Substitutions in a nanobody against a stress-response A/B barrel protein

The target was a stress-response A/B barrel domain-containing protein from Actinomycetes: MFNHVGHLTLALGTTDDQVEAILSGLLALPGQIHGLVEAEVVRDAGLTDGNATLRFHMRFDSEEAWRVYGKHPAHVAVVTEHIAPVLGSKAFVQYDDAAVRRGFATTPE

The starting binder was a nanobody (VHH): EVQLLESGGGEVQPGGSLRLSCAASGFTVSDYAMSWYRQAPGKQREWVSVILSDGETYYAESVKGRFTISRDNAKNTLYLQMSSLRAEDTAVYYCARRHVRNVKQKSFSWGQGTLVTVKP

Modelled complex:
Amino acid sequence: MFNHVGHLTLALGTTDDQVEAILSGLLALPGQIHGLVEAEVVRDAGLTDGNATLRFHMRFDSEEAWRVYGKHPAHVAVVTEHIAPVLGSKAFVQYDDAAVRRGFATTPE
Amino acid sequence: EVQLLESGGGEVQPGGSLRLSCAASGFTVSDYAMSWYRQAPGKQREWVSVILSDGETYYAESVKGRFTISRDNAKNTLYLQMSSLRAEDTAVYYCARRHVRNVKQKSFSWGQGTLVTVKP
């Protein structure tokens, strides 16, 4: 699968309702956008100063589905109505599952 | 020491154009998300456009295709080019620097505003 992961840092003074509108808007997109298989969102836990406000992870059937998603009206509406009004900065990563590397703990005895 | 000064407002006929300027001092405009907001009489202030530090731009649906946000780093100035103006665009326009993680600052730094009037 193809992955689009983003961290959004929102303007100070953004309300909890404004954040929730972003999360809910993003979570609704798999039902509206062909090739978008899964949306995952989380608020930052607030443990370290300077962290982003929230993280999303969008999973697609293909890289082409991700390119279509970028201009899809449902996605653009979430961006225009909920994100852009409060966005301070963003950082994105895109990758195919095949590029993922994993390390595992060994179980001590 | 952070200052934002809007100018370029005035009266215009429907379908006309105006260019708003926001001269900034005390910080570098390209380091921040810079935005335009507007407030019509009796209404809440609403977001119009933003340019991020990386140069990416976004617009409210009501102005998309008619307004263009830009900046001139040499002049440390933010612009809003407005075209195809309509009566509903009549408002005081404000530029703002967006703050993130403001432990000792306001959520936004605002200018004083410049009035745009589109005659009926």

The site comprised two main stretches of the target, T9 to G13 and V76 to K90, the latter running from a helix through a loop into a strand. The binder's framework residues Y37 and W47 met that loop, its CDR2 lay against target V79, A84, L87 and K90, and its CDR3 spanned both stretches. Numbering is sequential along each chain and follows no antibody scheme. All structures and binding effects were computed predictions, and experiments might show something different.

Mutant 1. H99->G removed the side chain of a CDR3 residue whose backbone hydrogen-bonded to that of target L12. The prediction was essentially unchanged, and the starting design remained the current lead. Glycine kept the bond, which needs no side chain. Binder R101 lost its hydrogen bond to the backbone of target N51 at no evident cost.

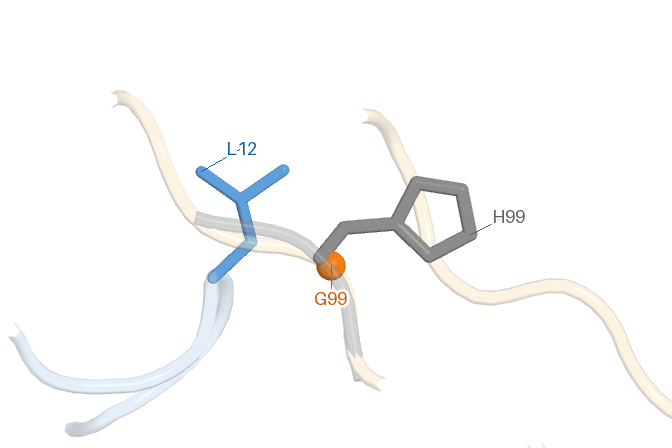
H99->G beside target L12, with the old side chain in gray, the new residue in orange and the target in blue. In every panel, a dashed line is a polar contact in that particular model; the text counts only contacts that most of the models share.

Mutant 2. L52->I altered a CDR2 residue resting on target L87 and K90, and V100->L enlarged a CDR3 residue against target T9. The pair came out about level with the current lead and was not kept. I52 held the same partners and L100 added target G88, while binder S107 left target L12 and binder R101 lost its hydrogen bond. Similar aliphatic side chains seemed tolerable here.

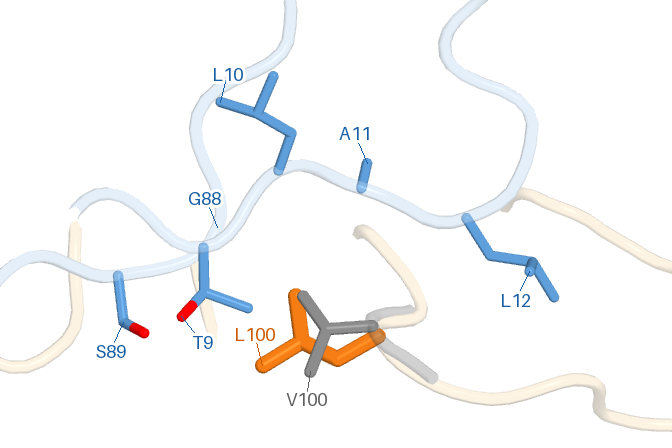
V100->L with target T9, L12 and G88.

Mutant 3. Y58->F took the hydroxyl from a CDR2 ring lying on target V79 and A84, while V103->W enlarged a CDR3 residue that grazed target L12. This mutant was a poorer predicted binder. It could not be placed reliably on the target, so the cost might have come from the missing hydroxyl, the added bulk or both.

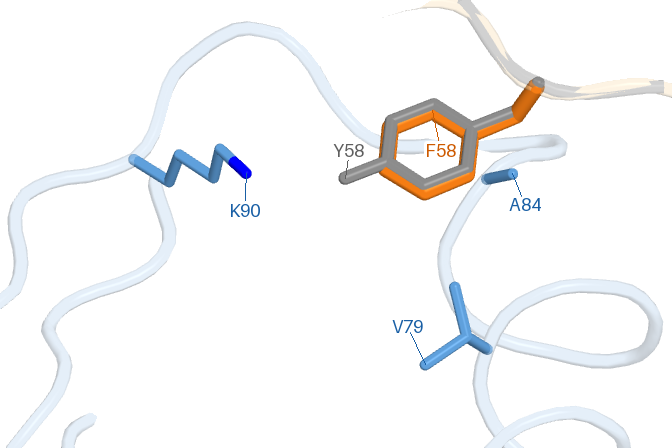
Y58->F with target V79, A84 and K90.

Mutant 4. R101->M replaced a CDR3 arginine that lay against target N51 and hydrogen-bonded to its backbone. It came out behind in the prediction, with no dependable bound structure. Earlier mutants had lost that bond harmlessly, so the loss of charge or polarity was a likelier cause.

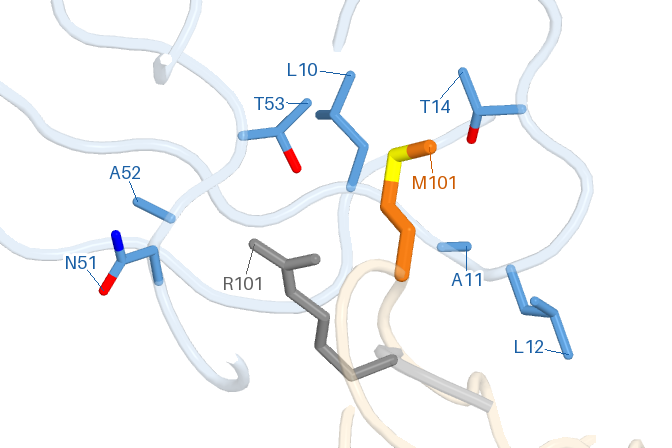
R101->M near target L12, N51 and A52.

Mutant 5. L52->E put an acid where leucine had touched target L87 and K90, and R98->F replaced a CDR3 arginine. That arginine had nestled against target A11, P85 and V86 and hydrogen-bonded to the backbone of A84, P85 and L87. The result was far inferior by the score, and its placement was uncertain. Phenylalanine's side chain cannot donate hydrogen bonds, though losing the hydrophobic leucine may also have hurt.

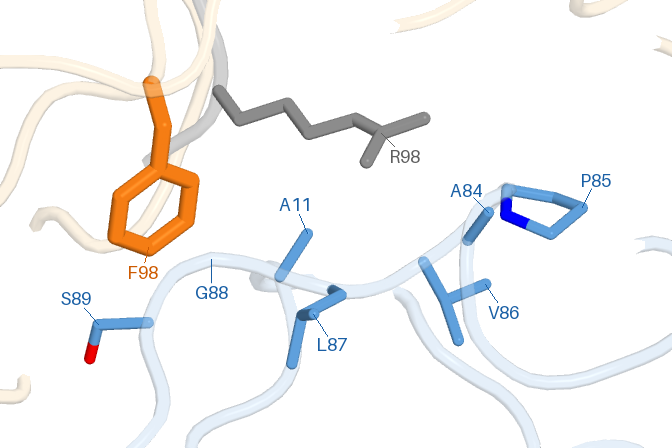
R98->F with target A11 and A84 to S89.

Mutant 6. Y59->M changed a CDR2 residue that only brushed target T80, and R98->Y put a phenol in place of the arginine bonded to the target loop. The mutant fell far behind in the prediction and gave no trustworthy complex. A single hydroxyl probably could not replace arginine's array of donors, although the two substitutions were not separated here.

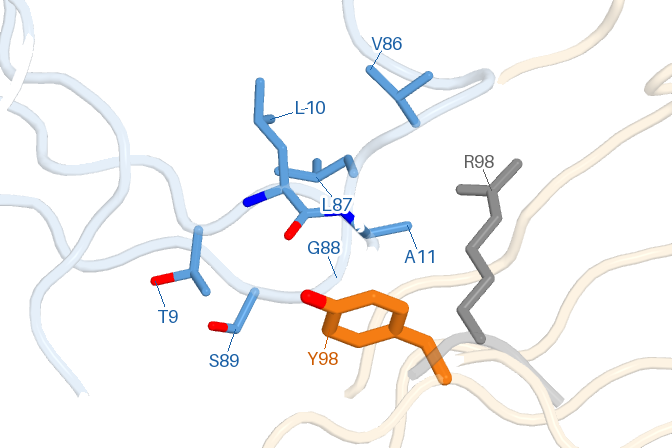
R98->Y near target A11, V86 and L87.

Mutant 7. R101->K kept the positive charge of the residue contacting target N51. Predicted binding stayed about the same, and the substitution was not adopted. Lysine gave up target N51 and merely skimmed L10 and L12. Set beside methionine, it suggested that a charged or polar side chain mattered more than that particular contact.

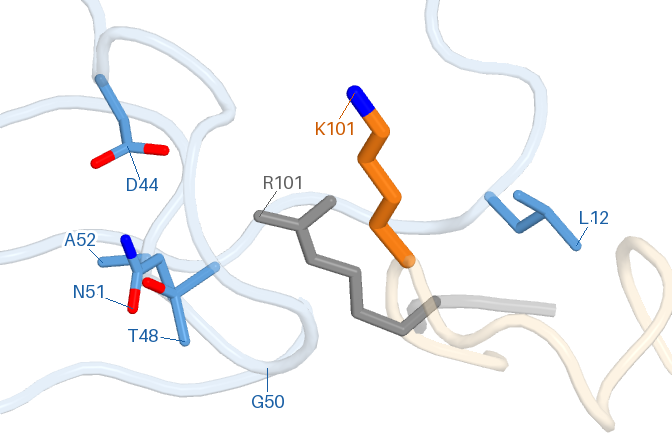
R101->K near target L12, G50 and N51.

Mutant 8. R98->Y and V100->Y placed two tyrosines in CDR3, where the old residues had engaged the target's A84 to L87 loop and T9, respectively. This was a much poorer predicted binder. No reliable arrangement emerged; the missing arginine, common to all the large losses so far, was the main suspect.

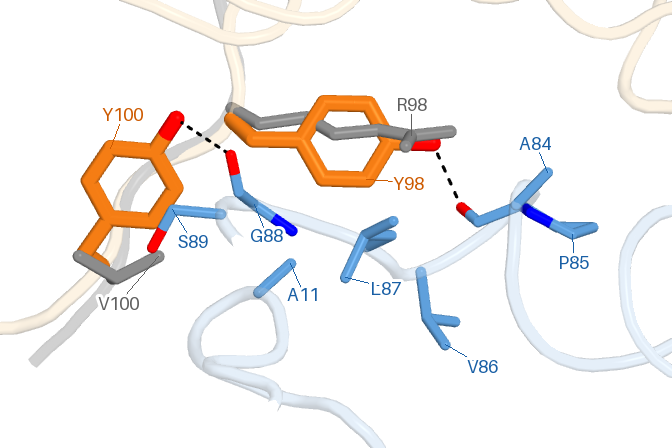
R98->Y and V100->Y with target A11 and A84 to S89.

Mutant 9. R98->W alone exchanged the arginine bonded to target A84, P85 and L87 for a bulky indole. By the score it was far inferior, and its contacts could not be assigned with confidence. Changing this position was therefore enough for a large loss, probably because a rigid ring with one donor cannot reach several backbone carbonyls as a guanidinium group can.

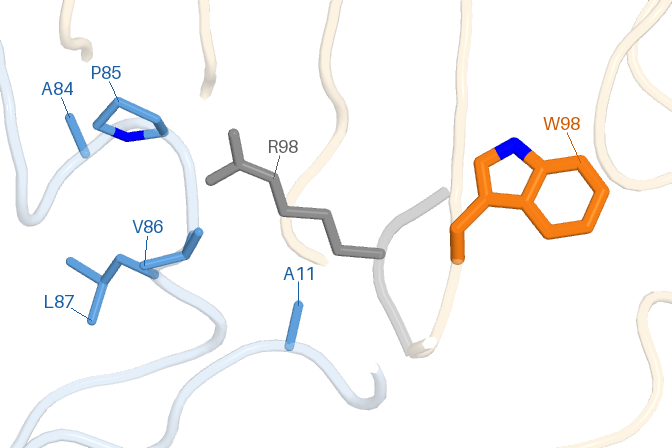
R98->W laid onto the earlier design's pose, with target A11 and A84 to L87.

Mutant 10. H99->N changed the residue paired with the backbone of target L12, and S107->H changed another CDR3 residue leaning on that leucine. The pair came out ahead in the prediction and became the current lead. N99 kept the backbone bond and also fitted against target L12, whereas H107 had no lasting contact, and binder D54 lost its salt bridge to target K90. A closer fit at position 99 was plausible, but neither substitution could be credited alone.

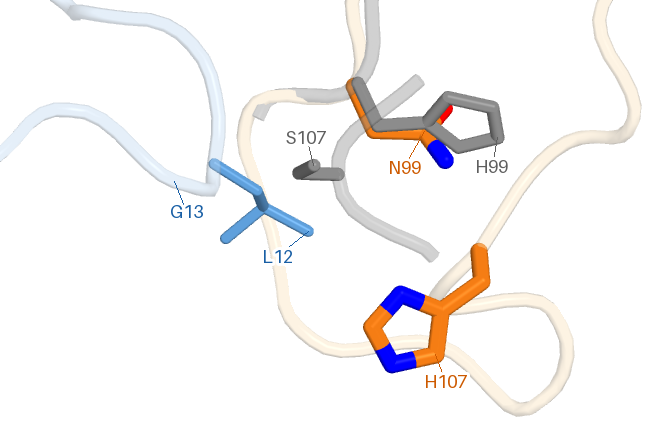
H99->N and S107->H with target L12 and G13.

Mutant 11. R98->Y, now on its own, replaced the arginine holding the backbone of target A84, P85 and L87. It was a far poorer predicted binder than the current lead. No credible binding geometry was found, supporting the inference that tyrosine here could account for the losses in mutants 6 and 8.

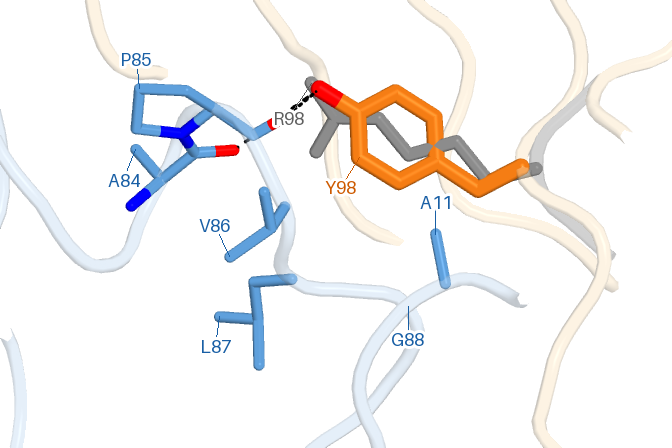
R98->Y with target A11 and A84 to G88.

Mutant 12. R98->S shortened the side chain bonded to the target loop, while N99->L made the partner of target L12 hydrophobic. The prediction put this mutant far behind and left its position unresolved. Serine was probably too short to span the loop carbonyls, suggesting that bulk was not the only problem at position 98, though the leucine may have contributed.

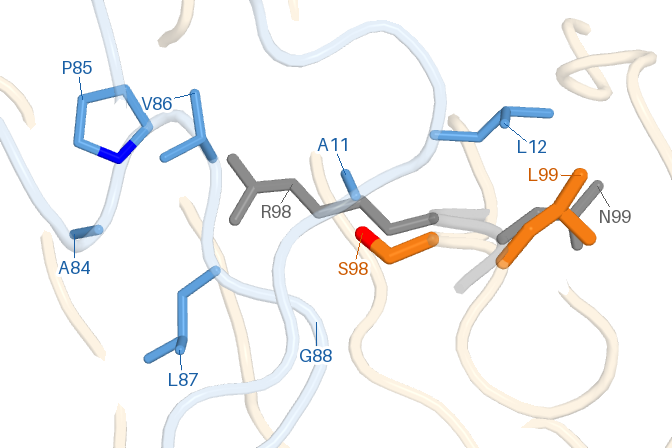
R98->S and N99->L with target A11, L12 and A84 to G88.

Mutant 13. L52->V trimmed the CDR2 side chain lying across target L87 and K90. It proved inferior by the score. Valine made only glancing contact with target L87 and G88, although target K90 gained a salt bridge from binder D54 and a hydrogen bond from binder Y58. Those polar gains apparently did not repay the lost packing, which the larger isoleucine had preserved.

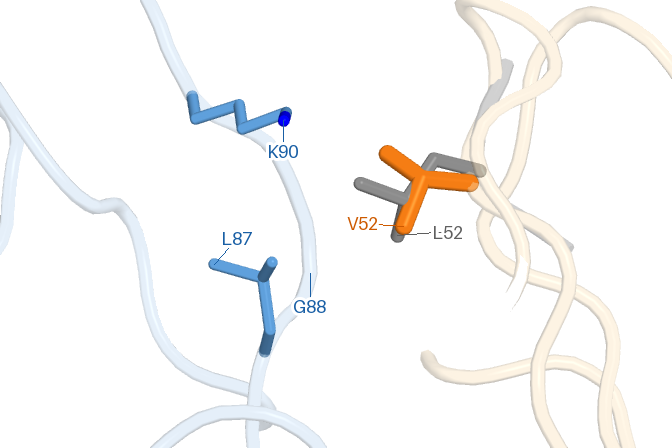
L52->V with target L87, G88 and K90.

Mutant 14. R101->F and N102->V made two CDR3 residues hydrophobic. In the current lead both only brushed target L12, with R101 also grazing target G50. The mutant came out behind in the prediction. F101 settled against target G50, while V102 stayed at the fringe of target L12. As with methionine, losing charge or polarity at position 101 may have hurt, but the valine's share was unknown.

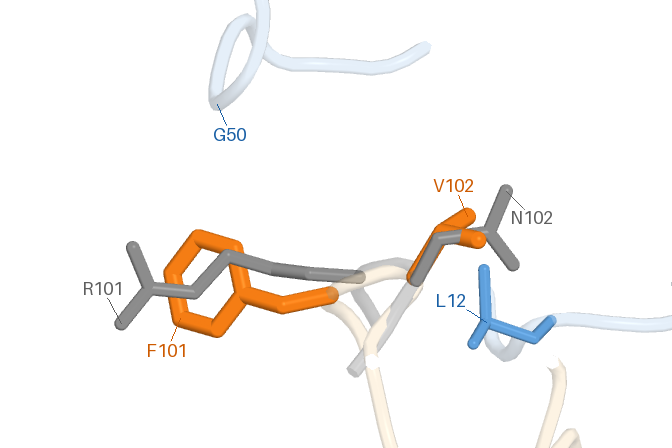
R101->F and N102->V with target L12 and G50.

Mutant 15. F108->N replaced a CDR3 ring that had touched target A11 at the start but had no consistent contact in the current lead. This was a better predicted binder, and it was carried forward. Asparagine only lightly touched target A11 and L12, too little to explain the gain. Removing an underused hydrophobic group may have suited the CDR3 loop.

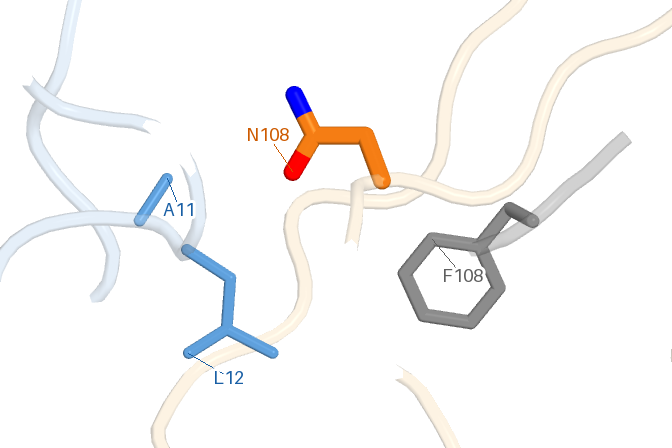
F108->N with target A11 and L12, the old binder laid onto the new pose.

Mutant 16. T28->S changed a CDR1 residue with no stable target contact, and E56->D shortened a CDR2 acid salt-bridged to target K90. Superior by the score, the pair became the current lead. D56 kept the bridge and also lay against the lysine, binder D54 regained its own bridge, and S28 stayed out of contact. The shorter acid may have drawn target K90 closer to both carboxylates, though it was not tested alone.

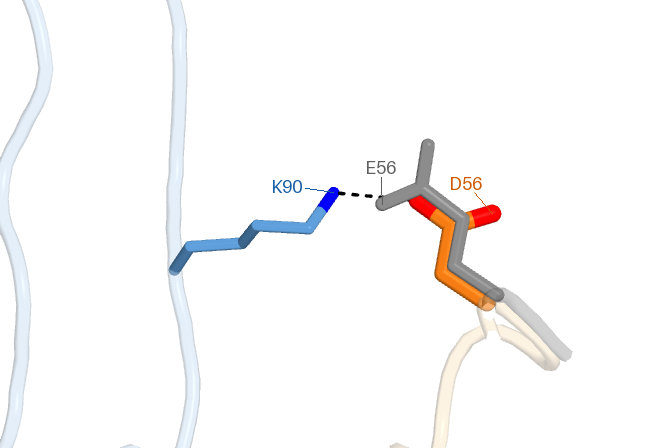
E56->D with target K90.

Mutant 17. K104->G removed a CDR3 side chain that had no persistent partner on the target. The prediction hardly moved, so the current lead stood. Glycine likewise made no regular contact, consistent with a position outside the interface. Binder Y37 lost its hydrogen bond to the backbone of target P85 without an apparent penalty.

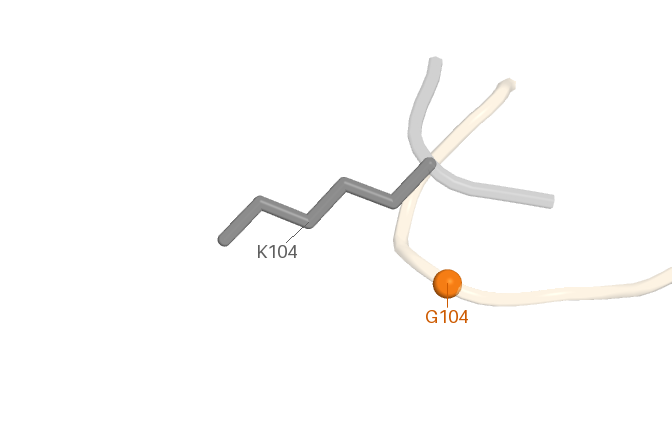
K104->G, with no target residue near enough to be drawn.

Mutant 18. V100->K replaced the valine against target T9, and H107->R replaced a histidine that by now grazed target L12. The mutant was a poorer predicted binder and was set aside. The contact with target T9 disappeared, and both new side chains only skimmed target L12. Lost packing or extra positive charge in an already basic CDR3 could have been responsible.

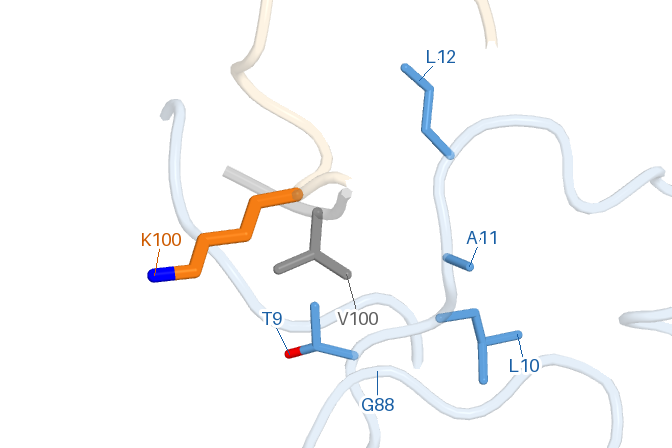
V100->K with target T9, L12 and G88.

The best design overall was mutant 16, carrying T28->S, E56->D, H99->N, S107->H and F108->N. It came out far ahead of the start in the prediction, with a confidently modelled interface.

Its sequence was: EVQLLESGGGEVQPGGSLRLSCAASGFSVSDYAMSWYRQAPGKQREWVSVILSDGDTYYAESVKGRFTISRDNAKNTLYLQMSSLRAEDTAVYYCARRNVRNVKQKHNSWGQGTLVTVKP

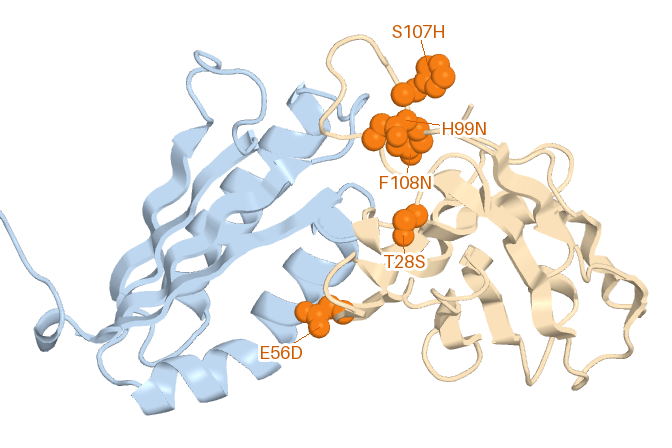
The whole final complex, with the target in pale blue, the binder in pale orange and side chains that differ from the start as orange spheres.

Against this target, the predictions favored above all an arginine at binder position 98, hydrogen-bonded to the backbone of target A84, P85 and L87. Around it, binder A33, Y37, W47 and Y58 covered the target from V79 to G88, though none was varied alone. Position 52 suited a leucine-sized aliphatic side chain against target L87 and K90, and the best design met that lysine with aspartates at 54 and 56. Binder position 99 supplied a backbone bond to target L12, with asparagine in the best design, while valine or leucine at 100 covered target T9. At the edges, the predictions favored a basic residue at binder position 101 and asparagine over phenylalanine at 108.

They most strongly disfavored replacing binder R98, and also went against shrinking L52 or making position 101 hydrophobic. Adding positive charges at 100 and 107 together, or combining Y58->F with V103->W, was likewise predicted to weaken binding.